Researcher: The site on this DUF3572 domain-containing protein, from the Rhizobium/Agrobacterium group, mixes greasy helical surface with charged side chains. A nanobody has to cover the first without leaving the second stranded.

The target is: MPREPDYNRRNSADAEETAAAILGWLANEPDMLGRFLALSGLQPNQLRGAVNDPGFLSGMIDFLMGHEPTLLAFCEATGTKPETVAAAWRHYSGPVSGEF

The starting nanobody is: QVQLQESGGGLVQAGGSLRLSCAASGTISNIFYMGWYRQAPGKERELVAGITKLGITEYADSVKGRFTISRDNAKNTVYLQMNSLKPEDTAVYYCAVALRRGVSFGKHDWYWGQGTQVTVSS

Computed backbone of the complex, before any changes:
């Protein structure tokens, strides 16, 4: 049977791919990107550094997960299932073992 | 402050069913995510099922087709219907909720129930 480490590494890679797809989609949606940046308090010149920050990626996914029309637009444009975005959200924003 | 009250656990024979409930109360707003995690002796805690504020569900592969998660946003309550139970489902089941912290995206506070034992005998 497969070992647990291989399963965990695959889930992390899937979440990273989803985050990259969201970012790529936002980069081609200037009105939506502008709204995300405004709500996040980011200036456009901060975006390049922010994309490597797990906190930025978490916030980006949270933006989609909190607004149904935005989430559905992304999913339709990219062929991504909403459940895949929810799993990515949980990867970046989910609980860590020490939170008990 | 958030309080979680779990119910519905117990002992059941393989093939049986249980329904877990978890009601959140207290100073609650912006419950973004509600879910069920489980932990068997000697194992890491694992996600069983989760449901977002928008109703998007996710399930561990081991429970797909057997378990159904739902939530009642008016009651701040999450349910887990567990059918076709197997001995390997035996664990302490924990209710978990994530509240969005303030105005910052990506910031959530996680709250946990005390856990309810589910035991499936063969």
């Amino acid at each position: 049977m497969p070992r647990e480490p291989d399963y965990n590494r695959r889930n992390s890679a899937d979440a990273e791919e989803t985050a990259a797809a969201i970012l790529g989609w936002l980069a081609n949606e200037p009105d939506m990107l502008g709204r995300f940046l405004a709500l996040s308090g980011l200036q456009p010149n901060q975006l390049r550094g922010a994309v490597n920050d797990p906190g930025f990626l978490s916030g980006m996914i949270d933006f989609l997960m909190g607004h149904e029309p935005t989430l559905l637009a992304f999913c339709e444009a990219t062929g991504t299932k909403p459940e895949t975005v929810a799993a990515a959200w949980r990867h970046y924003s989910g609980p860590v073992s020490g939170e008990f | 402050q958030v309080q979680l009250q779990e119910s519905g656990g117990g002992l059941v024979q393989a093939g049986g069913s249980l329904r877990l409930s978890c009601a959140a109360s207290g100073t609650i707003s912006n419950i973004f995510y509600m879910g069920w995690y489980r932990q068997a002796p000697g194992k890491e805690r694992e996600l069983v099922a989760g449901i977002t504020k928008l109703g998007i569900t996710e399930y561990a592969d081991s429970v797909k087709g057997r378990f159904t998660i739902s939530r009642d946003n008016a009651k701040n309550t999450v349910y887990l219907q567990m059918n076709s139970l197997k001995p390997e489902d035996t664990a302490v089941y924990y209710c978990a909720v994530a509240l969005r912290r303030g105005v910052s995206f990506g910031k959530h506070d996680w709250y946990w129930g005390q856990g309810t034992q589910v035991t499936v005998s063969s």

Modeller: Every structure and effect here is computed, by comparing predicted interfaces, and none is measured. Numbering runs sequentially along each chain, with no antibody scheme. Changes are always in the binder, and each step is judged against the incumbent, the best design so far.

Researcher: Take F32L/E58Q/F105L/W110L. F32 in CDR1 lies against target M65, G66 and W89, and E58 in CDR2 pairs with target R90. In CDR3, F105 covers target L39, G59, D62 and F63, while W110 meets target W89, G94, P95 and the S93 backbone. What happens to binding?

Modeller: Predicted binding falls sharply, and no reliable pose emerges. Losing aromatic surface and a charge together may be too much, but no one change can be blamed.

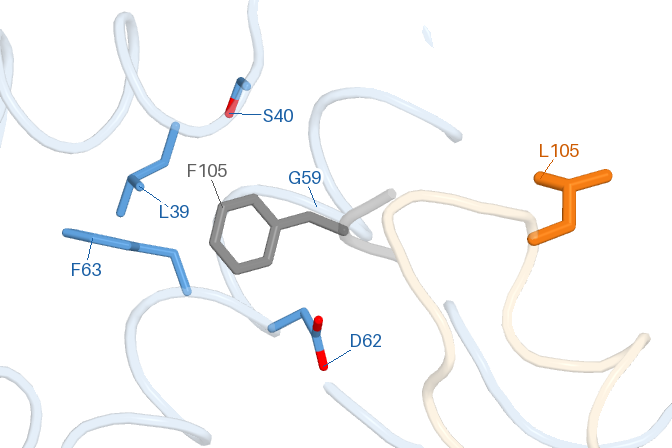
F105L, laid onto the earlier pose, near target L39, G59, D62 and F63, with the old side chain gray, the new one orange and target residues blue. The close-ups each come from a single predicted structure, whose polar contacts are dashed; a bond that most other predictions lack is treated as absent in the text.

Researcher: What's the likely effect of Y33E? This CDR1 tyrosine rests on target W89.

Modeller: Likely a loss in binding. The glutamate still touches W89 and adds a salt bridge to target R90, which apparently fails to repay the cost of putting it there.

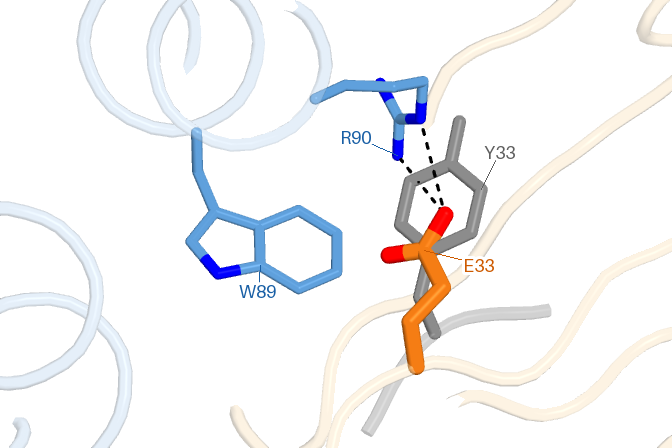
Y33E beside target W89 and R90.

Researcher: Does Y33L/L54V/E58D/F105T favour binding or disfavour it? Besides the contacts of Y33, E58 and F105, this involves CDR2's L54, which leans on target E68.

Modeller: The prediction strongly disfavours it, with no dependable placement. Every side chain shrinks, so lost packing is a plausible cause.

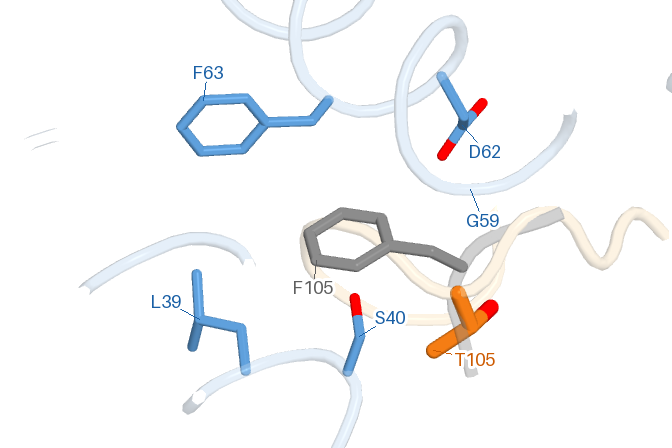
F105T with target L39, S40, G59, D62 and F63.

Researcher: And if Y33D replaces that ring against target W89?

Modeller: Predicted binding stays put, so Y33 remains. The aspartate touches W89 and pairs with target R90. Binder I56 gains target A86, and binder E58 trades its packing on R90 for target A87. The contacts don't clearly explain why aspartate fares better than glutamate.

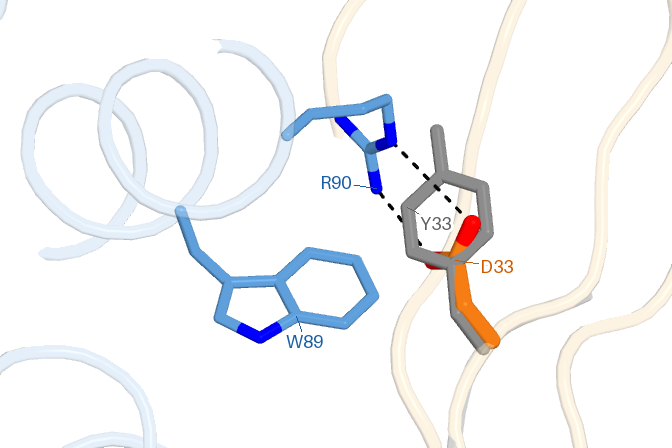
Y33D beside target W89 and R90.

Researcher: What should we expect from I56L? This CDR2 isoleucine sits on target P82 and E83.

Modeller: A predicted loss. Leucine keeps both and reaches target A86, while binder Y33 picks up target R90. Isoleucine's branching near the backbone may fit better, since the added contacts don't account for the drop.

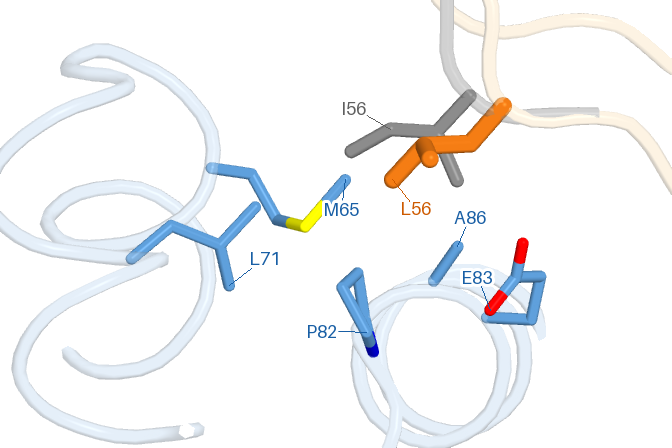
I56L among target M65, L71, P82, E83 and A86.

Researcher: Does E58D/S104R/H108R/W110Y help or hurt? E58 holds target R90, and W110 spans target W89 to P95. In CDR3, S104 has no lasting partner, and H108 hydrogen-bonds to target D62 and touches W89.

Modeller: It is predicted to hurt badly, and the pose becomes uncertain. Extra bulk and positive charge in CDR3, or the smaller ring at 110, could be responsible.

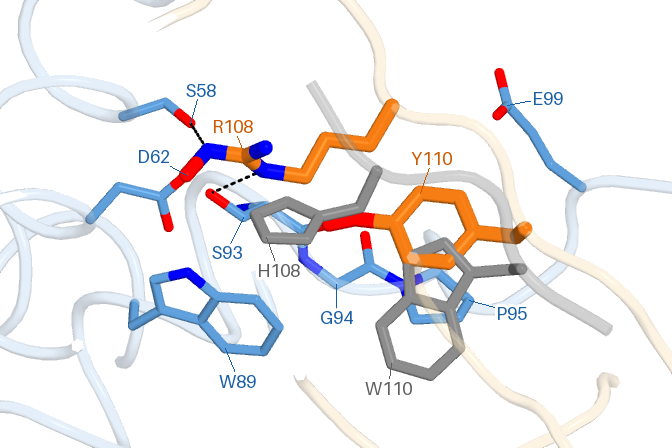
W110Y and H108R near target D62, W89, S93, G94 and P95.

Researcher: What happens with F32N/L54Y/I56L/F105G? The old residues cover target M65, G66 and W89, then E68, then P82 and E83, and the patch around F63.

Modeller: Predicted binding decreases, without a trustworthy pose. I56L is already unfavourable alone, and removing both phenylalanines may add to that.

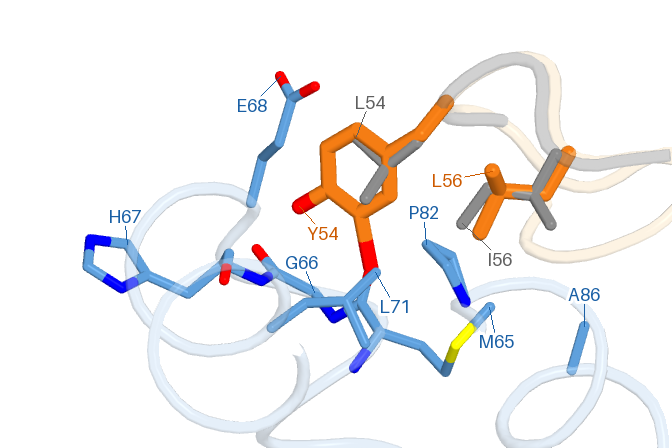
I56L and L54Y near target M65, G66, E68, P82 and A86.

Researcher: What's the likely effect of E58A alone, at the salt bridge to target R90?

Modeller: Likely a large loss, and the model no longer settles on a pose. Alanine can neither pair with arginine nor reach far along it, which suggests this contact anchors the interface.

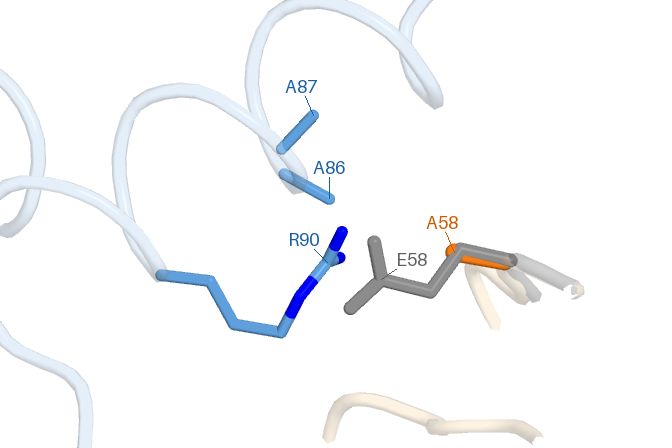
E58A with target A86, A87 and R90.

Researcher: Does E58D alone, facing the same R90, favour binding?

Modeller: The prediction favours it, and it becomes the incumbent. Aspartate keeps the salt bridge and packing, and binder D61 now touches target Y7. A shorter acid may hold the charge in place with less flexibility. The earlier losses containing E58D therefore probably arise from its companions or the combination.

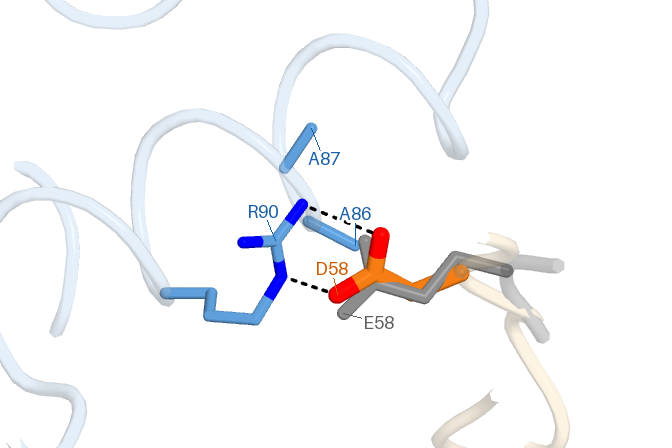
E58D with target A86, A87 and R90.

Researcher: On that design, what happens with Y33F/I56T/F105Y/W110Y? Y33 touches target W89, I56 target P82 and E83, F105 target L39, G59 and F63, and W110 the stretch from target W89 to P95.

Modeller: Predicted binding drops steeply, with no convincing pose. The rings stay aromatic, but hydroxyls arrive at nonpolar contacts and the indole's hydrogen bond donor goes. Which matters is unresolved.

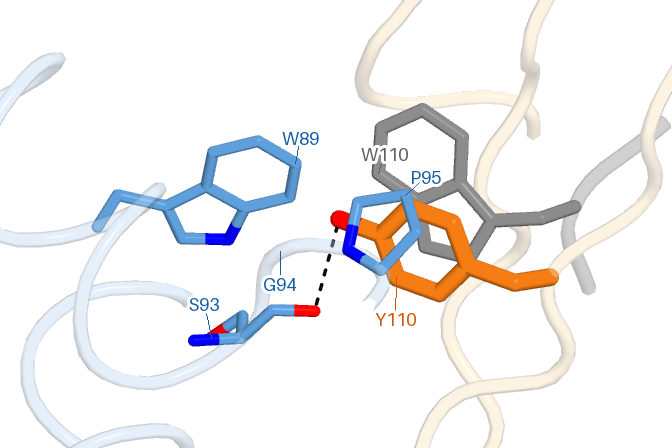
W110Y against target W89, S93, G94 and P95.

Researcher: What's the likely effect of V103I, at a CDR3 residue with no consistent target contact?

Modeller: Likely no real change, so it isn't kept. Isoleucine finds no partner either, and binder D61 loses target Y7 at no evident cost.

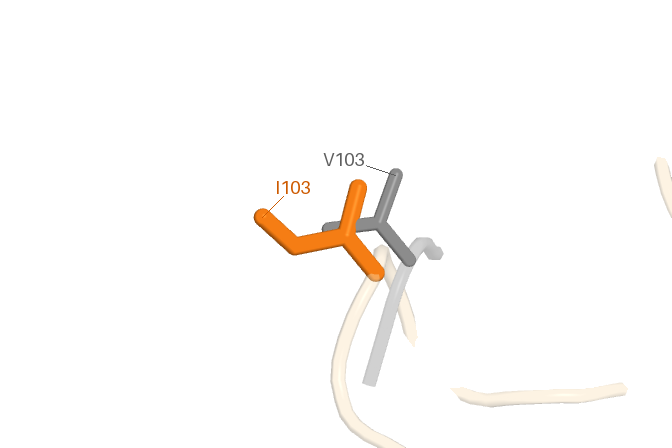
V103I, with no target residue close enough to draw.

Researcher: Does Y33F/I56L/T57V/G106L favour binding or not? Y33 meets target W89, and I56 target P82 and E83. T57 in CDR2 grazes target E83 and A86, and G106 in CDR3 makes backbone hydrogen bonds to target S58 and D62.

Modeller: It is strongly disfavoured in the prediction, and the placement is unreliable. Leucine might crowd the close approach that glycine allows, though the unfavourable I56L is present too.

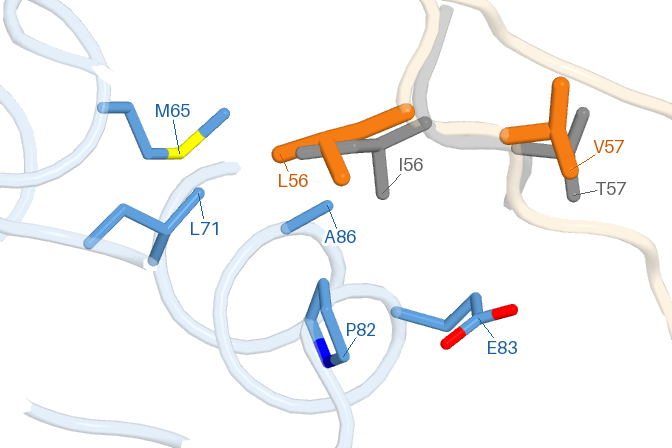
I56L and T57V near target M65, L71, P82, E83 and A86.

Researcher: What happens if G106D alone alters that neighbour of target S58 and D62?

Modeller: Predicted binding decreases. The aspartate has no stable target contact, so those backbone bonds are gone. Any side chain may be awkward here, and an acid may also be repelled by D62.

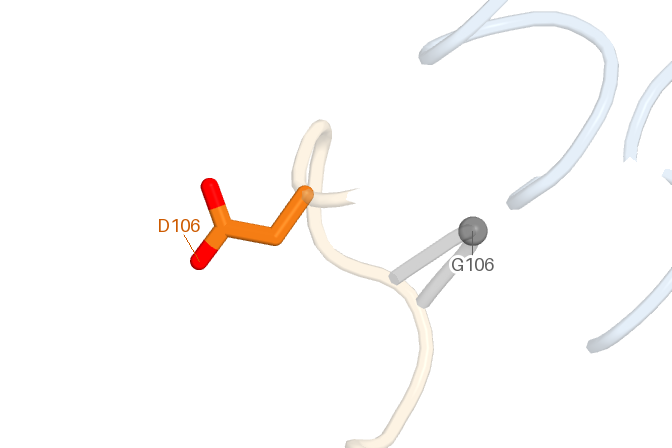
G106D, with the old binder laid onto the new pose and no target residue close enough to draw.

Researcher: What's the likely effect of T52L/L54F/I56V/D58E, all in CDR2? In order, they touch target M65, E68, P82 with E83, and R90.

Modeller: Likely a loss. L52 keeps M65, F54 spreads over target M65, G66 and E68, and V56 swaps E83 for M65. E58 still pairs with R90, but binder D61 leaves target Y7. Undoing the favourable aspartate may explain part of it.

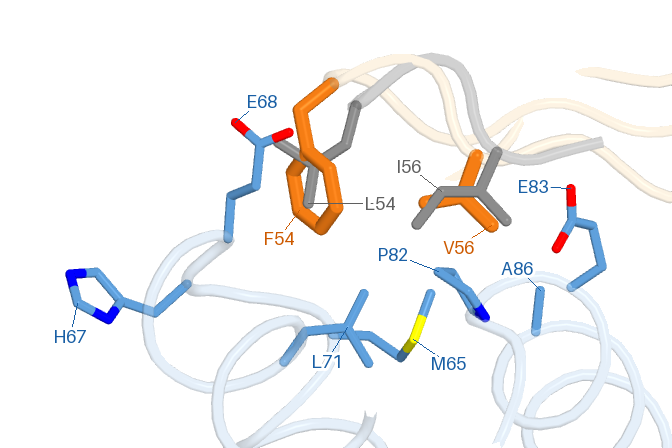
I56V and L54F near target M65, E68, P82 and E83.

Researcher: Does I28T/L54F/V103I/H108R favour binding? I28 in CDR1 and V103 have no regular partners, L54 touches target E68, and H108 hydrogen-bonds to target D62 and lies against it and W89.

Modeller: The prediction favours it, and all four changes enter the incumbent. T28 stays free, F54 covers target G66 and E68, and R108 makes a salt bridge to D62 while keeping W89. I103 now nestles against target F36, L39, G59 and F63, as binder F105 leaves L39 and F63 and gains target G55. Binder S104 gains a backbone bond to D62 as G106 loses its own, and binder R100 reaches G66.

CDR3 seems to reseat itself, perhaps gaining from both nonpolar burial and charge pairing. V103I does nothing alone, and L54F and H108R also occur in losing steps, so no single change earns the credit.

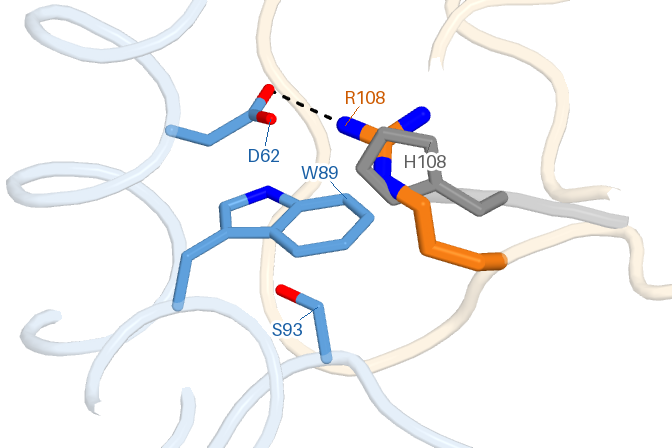
H108R with target D62, W89 and S93.

Researcher: What happens with T28I/F54G/A98D/S104R? T28 is free, F54 covers target G66 and E68, A98 in CDR3 brushes target W89, and S104 bonds to target D62 through the backbone.

Modeller: Predicted binding falls sharply. I28 stays free, G54 only skims E68, D98 presses on W89, and R104 keeps the backbone bond without adding a salt bridge. Binder R100 loses G66. Stripping away a ring and placing an acid against tryptophan are both plausible costs.

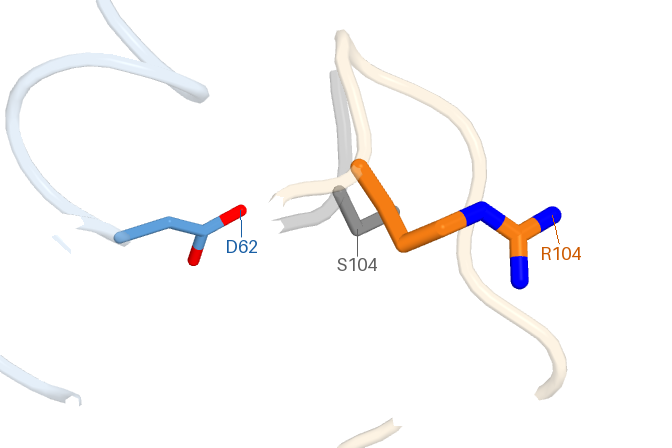
S104R beside target D62.

Researcher: Which design comes out best overall?

Modeller: The one carrying I28T/L54F/E58D/V103I/H108R. It is predicted to bind far better than the start, with moderate confidence in the interface.

Its sequence is: QVQLQESGGGLVQAGGSLRLSCAASGTTSNIFYMGWYRQAPGKERELVAGITKFGITDYADSVKGRFTISRDNAKNTVYLQMNSLKPEDTAVYYCAVALRRGISFGKRDWYWGQGTQVTVSS

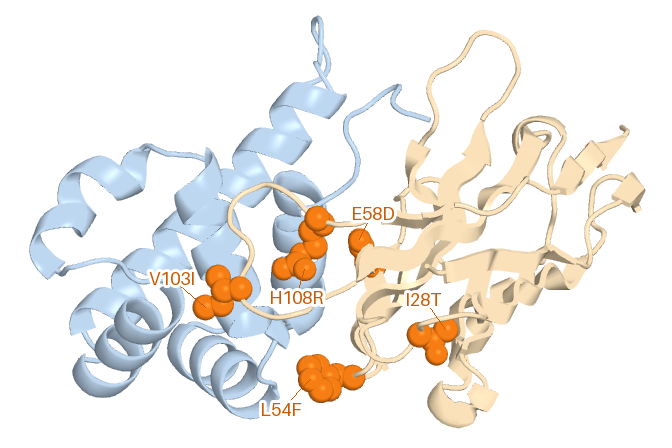
The final complex, with the target pale blue, the binder pale orange and side chains differing from the start as orange spheres.

Researcher: So what does this target want from a binder?

Modeller: The predictions favour an acid at binder 58 for target R90, preferably aspartate. That has the clearest support from single changes, along with keeping I56 on target P82 and E83, and glycine at 106 near target S58.

With less direct evidence, they favour binder R100 and R108 around target D62, and nonpolar I103 and F105 over the patch that includes target F36, L39, G59 and F63. The best model also places binder F32, Y33 and W110 on target W89, F54 on target G66 and E68, and framework Y37 and W112 on target P95.

They argue against alanine at 58, leucine at 56, aspartate at 106 and replacing several interface aromatics at once. Acids at 33 bring no predicted gain despite reaching R90, so a new salt bridge is not enough by itself.